Mutating a minibinder against AP-4-A phosphorylase

The binder covered a surface of AP-4-A phosphorylase from Lactobacillaceae where a partly hydrophobic helix face lay beside an exposed strand, bordered by loops and charged side chains. It was a 94-residue minibinder that met this surface mainly through its first and third helices and a loop. All structures were computed, and every effect on binding came from a model's assessment of the predicted interface, not from measurement.

Target sequence: MPQADCIFCHLPQTSIVLENDLAVAFWDIHPVSQGHLLVIPRTHRRYFFDLSEEELLAINRLIQAGKTLIDQQYHPDGYNVGANVGLYGGQTVMHCHLHLIPRYRGDDPNPAGGIRKMLPNGQEFA

Starting binder sequence: SPEESREEREKNRALTDLLRRMGDAARAGDRAAVLRIASQSKYAEEAFFNLIGEQEILIEIGAASEAGEVRPGAHAPEILQLLLDLYAEFRRQQ

A model of the two together, with the target as the first chain:
Amino acid sequence: MPQADCIFCHLPQTSIVLENDLAVAFWDIHPVSQGHLLVIPRTHRRYFFDLSEEELLAINRLIQAGKTLIDQQYHPDGYNVGANVGLYGGQTVMHCHLHLIPRYRGDDPNPAGGIRKMLPNGQEFA
Amino acid sequence: SPEESREEREKNRALTDLLRRMGDAARAGDRAAVLRIASQSKYAEEAFFNLIGEQEILIEIGAASEAGEVRPGAHAPEILQLLLDLYAEFRRQQ
Repeated sequence: MPQADCIFCHLPQTSIVLENDLAVAFWDIHPVSQGHLLVIPRTHRRYFFDLSEEELLAINRLIQAGKTLIDQQYHPDGYNVGANVGLYGGQTVMHCHLHLIPRYRGDDPNPAGGIRKMLPNGQEFA
Repeated sequence: SPEESREEREKNRALTDLLRRMGDAARAGDRAAVLRIASQSKYAEEAFFNLIGEQEILIEIGAASEAGEVRPGAHAPEILQLLLDLYAEFRRQQ
């Protein structure tokens, strides 16, 4: 069910880049890299863990198509794919969204580790 | 150099914002807005080429998709033709 105050439930049709029956993809308006794409379920699901198997498949199809588009248009050297889940995972819009973040040589002098570096010190947990 | 790297990042931010603004206007069919936004930027020609290429790639993705499992948003062939027409108009205004 759409939520009245959810910006992703009311995403303008003109923002949609790729879509299928259960999901839509659109460019992030605050991109962290050229070609930063968001992929969301059409139904308001708060968290990644609330997605059905069918929704997960639909989202993945748009992620794959998004990669094809971004590869051809921007030629990135790598990607980060993921979701922030819940307040303490850094989620700020409470409609589940997957990030497809293209990466380019030189955007991080030490790219190894990727997502593992999200905590300030990046140390292994004791 | 640090100054060259700063200038490159500033261009990339400007072009990314331009692509979003012109792209949103084009998908809305707002011809005047596309041309107005373009007239305000020295990166307009590069933005036109990027947006046209985007629509061409989206059309190819949709055509290759099995059973409509992935579709371009909006009417990509109509948006492509709109962008081609507007680029021609933009060039005439230079």

Each design was made by mutating the best binder so far, called the reference, and was compared with it. The starting binder was the first reference.

1. Glutamate was put in place of Arg20, a first-helix residue that only grazed target Ile29. Predicted affinity was essentially unchanged, and the reference stood. The glutamate brushed target Pro31, and the position was probably too peripheral for its charge to matter.

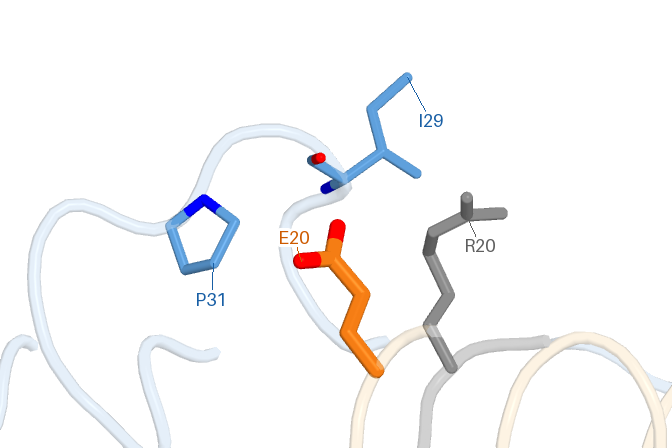
Glutamate in place of Arg20 near target Ile29 and Pro31, with the old side chain gray, the new one orange and target residues blue. Throughout, dashed lines are the polar contacts of just the one model drawn; the text counts only contacts that most of the models share.

2. Serine went in place of Ile61, which rested against target Leu69 and Thr68 from the third helix. The mutation was predicted to diminish binding. Serine made no lasting contact, presumably being too short and polar to cover this part of the target helix.

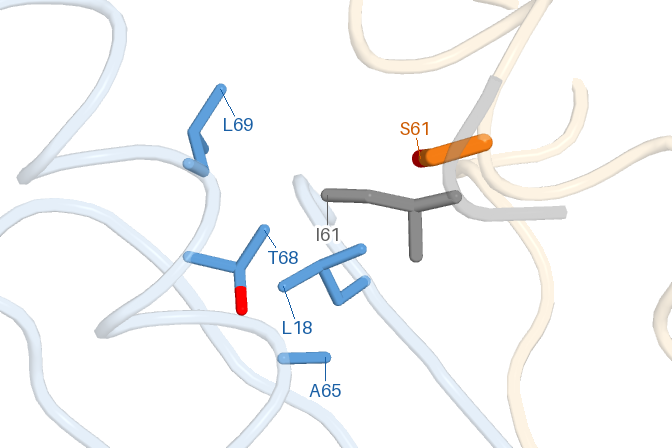
Serine in place of Ile61, with target Leu18, Ala65, Thr68 and Leu69.

3. Methionine was tried in place of the same Ile61, the partner of target Thr68 and Leu69. Predicted binding held level, and isoleucine was retained. Methionine leaned on target Ala65 instead, suggesting that a sizeable nonpolar side chain mattered more than its exact partners.

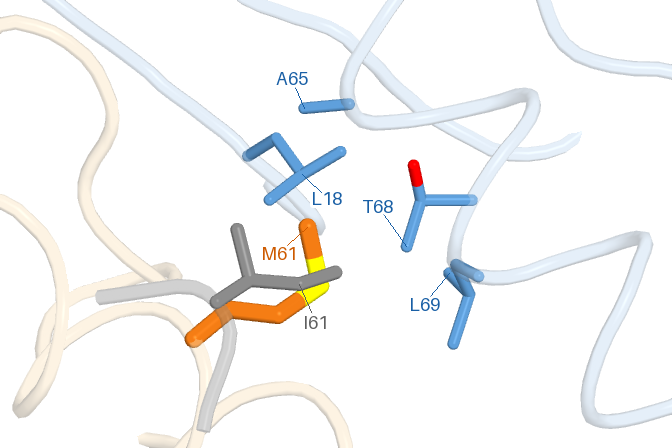
Methionine in place of Ile61, with target Leu18, Ala65, Thr68 and Leu69.

4. Alanine was put in place of Arg71. This loop residue shared a backbone hydrogen bond with target Glu19, lay against target Asn20 and formed a salt bridge with target Asp21, despite the nearby positive charge of target Arg42. Predicted affinity fell sharply. The binder could not be placed reliably, so the lost salt bridge and packing were only a plausible explanation.

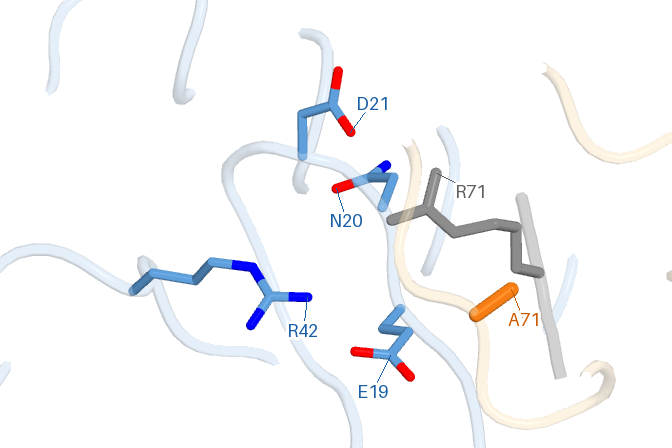
Alanine in place of Arg71, overlaid on the reference pose, with target Glu19, Asn20, Asp21 and Arg42.

5. This design carried glutamate in place of Val70 and asparagine in place of Arg71. The valine had nestled among target Arg61, Leu62 and Ala65, while the arginine paired with target Asp21. A large predicted loss followed, with no dependable model of the complex. Burying a charge and removing a salt bridge could each have been costly, but their effects were not separated.

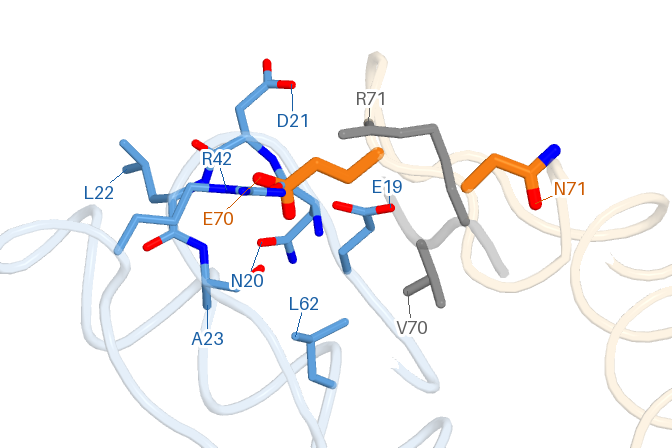
Glutamate and asparagine in place of Val70 and Arg71, overlaid on the reference pose, near target Glu19, Asp21 and Leu62.

6. Valine went in place of Leu19 in the first helix, and lysine in place of Phe49 in the third. The leucine had skimmed target Gln34 and Tyr74, and the phenylalanine had no steady partner. The pair was predicted to boost binding greatly, and this design became the reference. Valine packed against target Gln34, lysine just reached target Gln73, and binder Thr16 traded a hydrogen bond for packing on target Pro31, Ser33 and Gln34. The first helix may have settled more closely, although neither mutation could be credited alone.

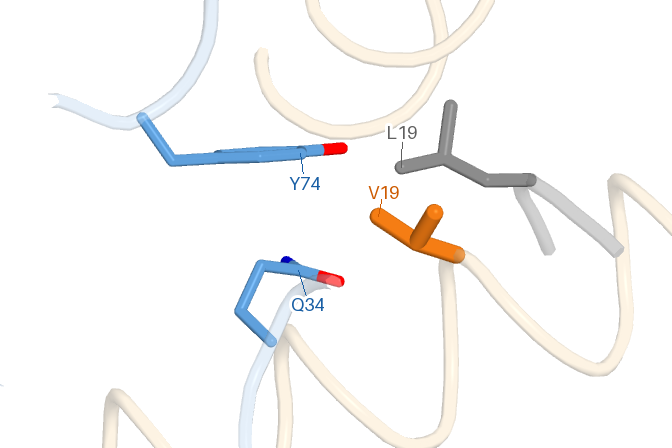
Valine in place of Leu19, with target Gln34 and Tyr74.

7. Serine in place of Ile57 was combined with glutamate in place of Val70. The third-helix isoleucine had covered target Leu69, Gln72 and Gln73, and the valine sat by target Leu62. The design was expected to be a much weaker binder, and its position on the target was uncertain. Both mutations put polar groups into nonpolar contacts, a likely source of the loss.

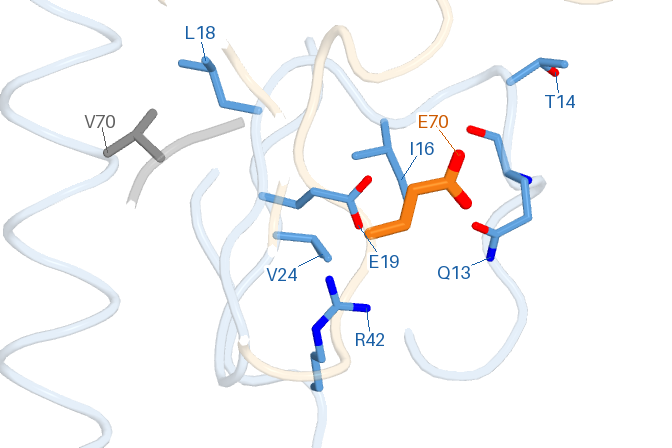
Glutamate in place of Val70, overlaid on the reference pose, with target residues including Leu18, Glu19 and Arg42.

8. Isoleucine was put in place of Lys49, and asparagine in place of Glu54. The lysine had grazed target Gln73, while the third-helix glutamate lay against target Trp27 and Tyr74 and hydrogen-bonded to the tyrosine. Predicted affinity fell steeply. Asparagine bonded to target Gln73 and Tyr74 but left the tryptophan, and binder Val19 lost its packing. Shorter reach at position 54 may have contributed, as may the removal of lysine.

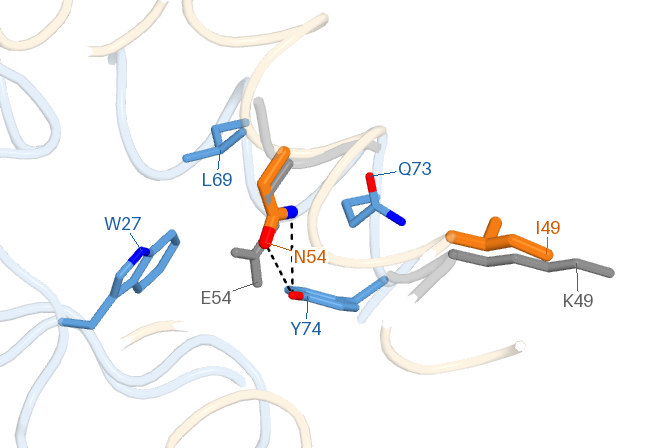
Asparagine in place of Glu54 and isoleucine in place of Lys49, with target Trp27, Gln73 and Tyr74.

9. This design had lysine in place of Arg27, which packed and hydrogen-bonded with target Thr14 from the first helix, and glutamate in place of Arg71, the partner of target Asp21. It was a far poorer predicted binder. Lysine kept only the packing, and glutamate only the backbone bond to target Glu19. Together with design 4, this suggested that the side chain of Arg71 mattered beyond its backbone pairing.

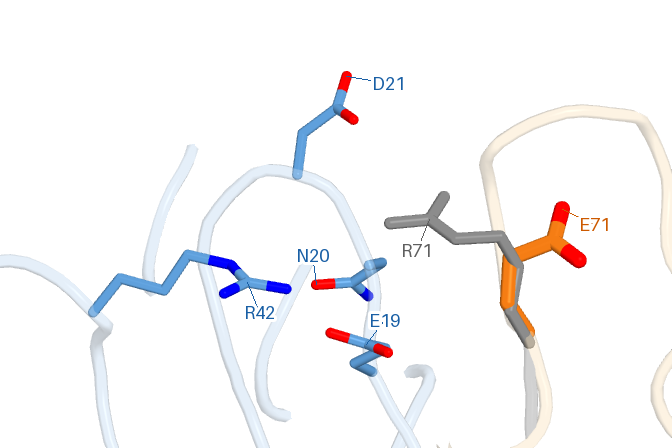
Glutamate in place of Arg71, with target Glu19, Asn20, Asp21 and Arg42.

10. Proline went in place of Ala74, a loop residue in faint contact with target Glu19. The result was a predicted loss. Proline packed against target Ile16, but binder Thr16 and Val19 gave up contacts. Its rigid ring may have altered the loop and shifted how the binder sat.

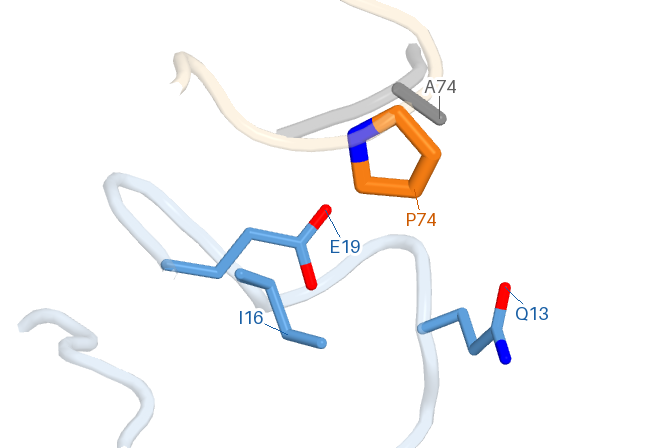
Proline in place of Ala74, with target Gln13, Ile16 and Glu19.

11. Alanine in place of Ile57 accompanied valine in place of Pro72. The isoleucine had rested on target Leu69, Gln72 and Gln73, whereas the loop proline skimmed the target strand from Val17 to Glu19. Predicted affinity fell. Valine touched the strand just as lightly, but alanine scarcely reached the target helix, making lost packing at position 57 the likelier cause.

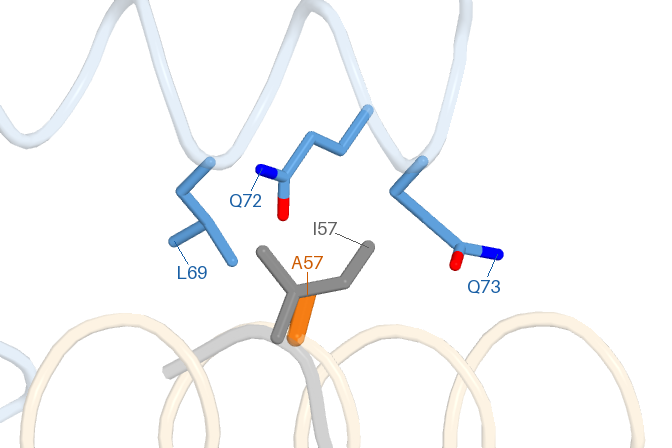
Alanine in place of Ile57, with target Leu69, Gln72 and Gln73.

12. Alanine was put in place of Leu58, which pressed on target Val17 and Leu18 from the third helix. Predicted affinity rose, and the mutation joined those of design 6 in a new reference. Alanine itself made little contact, but binder Ile61 now reached target Ala65, binder Val70 reached target Leu18, and binder Glu54 hydrogen-bonded to target Trp27. Removing bulk apparently let the neighbors fit more closely.

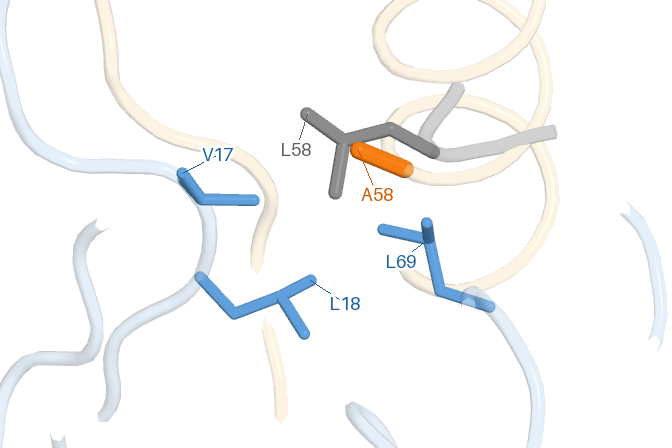
Alanine in place of Leu58, with target Val17, Leu18 and Leu69.

13. Glutamine went in place of Glu60, which brushed target Gln72 from the third helix, and alanine in place of Pro72, which skimmed the target strand. Predicted binding was about the same, and neither was kept. The new residues made equally faint contacts, suggesting that these side chains contributed little.

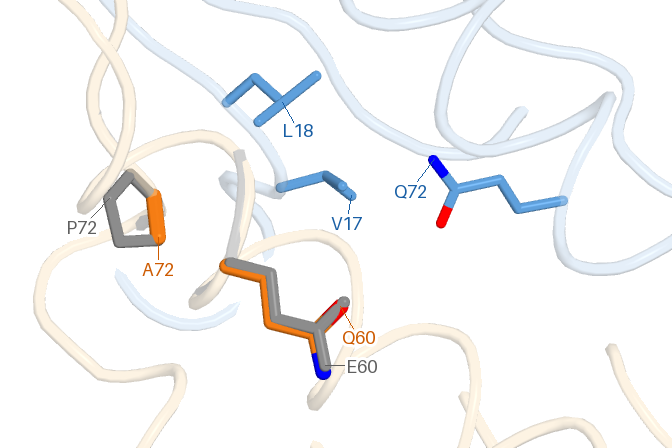
Alanine in place of Pro72 and glutamine in place of Glu60, with target Val17, Leu18 and Gln72.

14. Leucine was tried in place of Ile61, which now lay across target Ala65, Thr68 and Leu69. The design was a comparable predicted binder, and the reference stood. Leucine covered the same residues, consistent with a site that accepted several large nonpolar shapes.

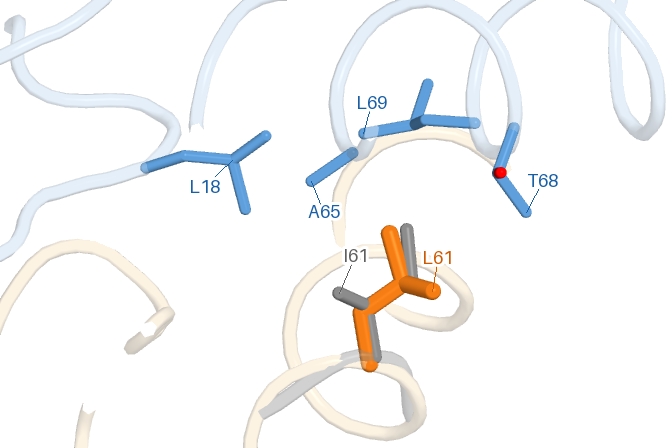
Leucine in place of Ile61, with target Leu18, Ala65, Thr68 and Leu69.

15. Methionine was put in place of Glu54, which both packed and hydrogen-bonded with target Trp27 and Tyr74. This was predicted to diminish binding. Methionine touched both rings as well as target Leu69 and Gln73, but lost the two hydrogen bonds. Broader packing seemingly could not replace a good acceptor for the indole NH and phenolic hydroxyl.

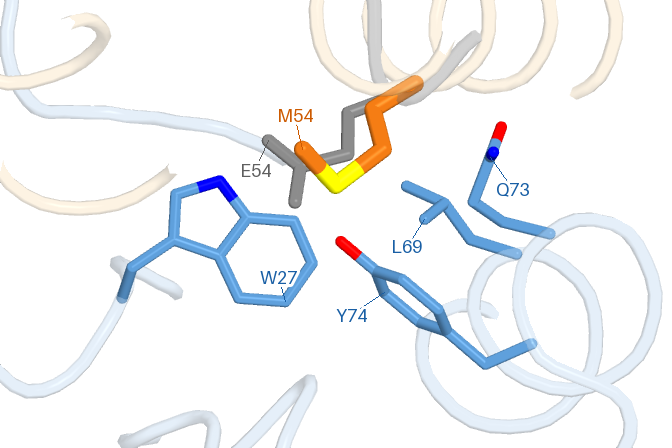
Methionine in place of Glu54, with target Trp27, Leu69, Gln73 and Tyr74.

16. Aspartate in place of Glu54, the partner of target Trp27 and Tyr74, came with asparagine in place of His75, a loop residue lying on target Gln13 and Thr14. The design was expected to be a weaker binder. Aspartate hydrogen-bonded to target Gln73 and Tyr74 but no longer to the tryptophan, and asparagine retained only the threonine contact. Either smaller side chain could have accounted for the loss.

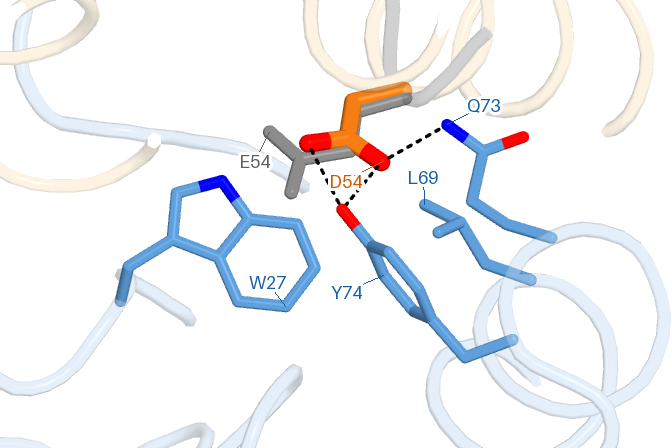
Aspartate in place of Glu54, with target Trp27, Leu69, Gln73 and Tyr74.

17. Lysine went in place of Arg20, which in this reference lay against target Ile29 and Pro31. Predicted affinity hardly moved, and arginine stayed. Lysine made the same contacts, probably because both side chains offer a long aliphatic stem.

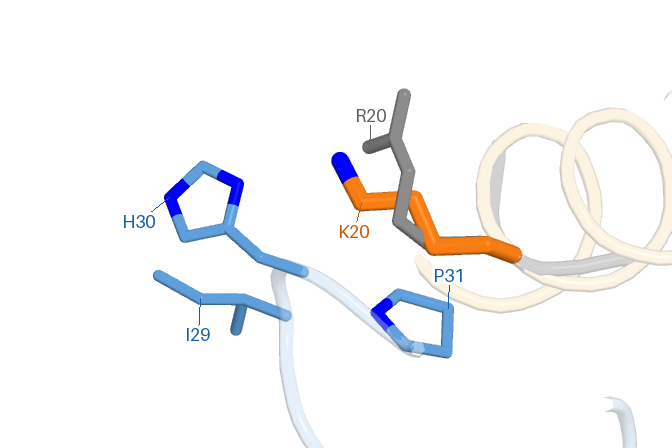
Lysine in place of Arg20, with target Ile29, His30 and Pro31.

18. Tyrosine was put in place of Gly73, a loop residue joined to target Val17 by a backbone hydrogen bond. The design was a poorer predicted binder. Tyrosine kept that bond and packed against target Gln13, Thr14 and Ile16, but binder His75 lost its packing there and binder Arg27 lost a hydrogen bond. The ring appeared to crowd out existing interactions.

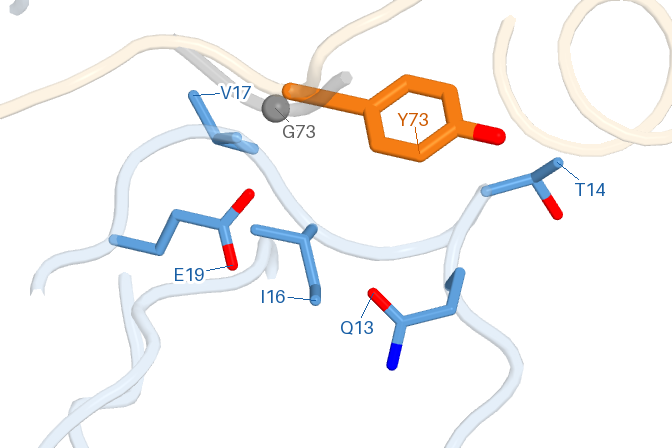
Tyrosine in place of Gly73, with target Gln13, Thr14, Ile16 and Val17.

Design 12 was the best overall and a far better predicted binder than the start, with a confidently modelled interface. It carried valine in place of Leu19, lysine in place of Phe49 and alanine in place of Leu58.

Final binder sequence: SPEESREEREKNRALTDLVRRMGDAARAGDRAAVLRIASQSKYAEEAFKNLIGEQEIAIEIGAASEAGEVRPGAHAPEILQLLLDLYAEFRRQQ

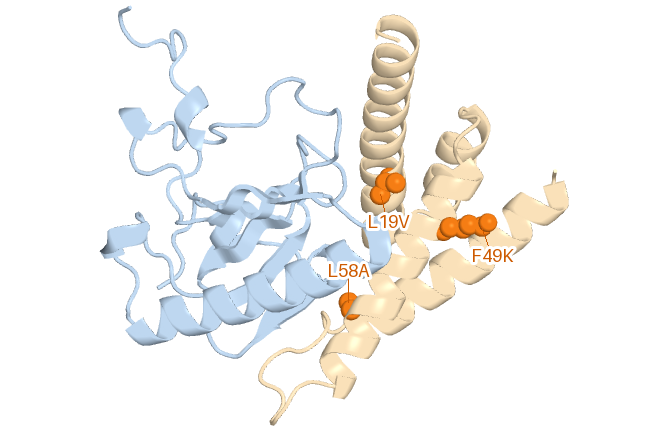
The final complex, with the target pale blue, the binder pale orange and side chains that differ from the start as orange spheres.

The predictions favored a binder that covered the target helix with nonpolar side chains at positions 57, 61 and 70, with isoleucine, leucine or methionine acceptable at 61 and a small alanine alongside at 58. They favored glutamate at 54 to hydrogen-bond with target Trp27 and Tyr74, and arginine at 71 to pair with target Asp21. The binder loop bonded backbone to backbone with target Val17 and Glu19, and fared better with glycine at 73 and alanine at 74. Valine at 19 and lysine at 49 were favored as a pair, while binder positions 20, 60 and 72 tolerated change.

The predictions disfavored small or polar residues in the nonpolar patch, although positions 57 and 70 were changed only in combination with other mutations. They also argued against replacing binder Glu54 or Arg71, and against a bulky ring at 73 or a proline at 74, even where the new side chain made additional contacts.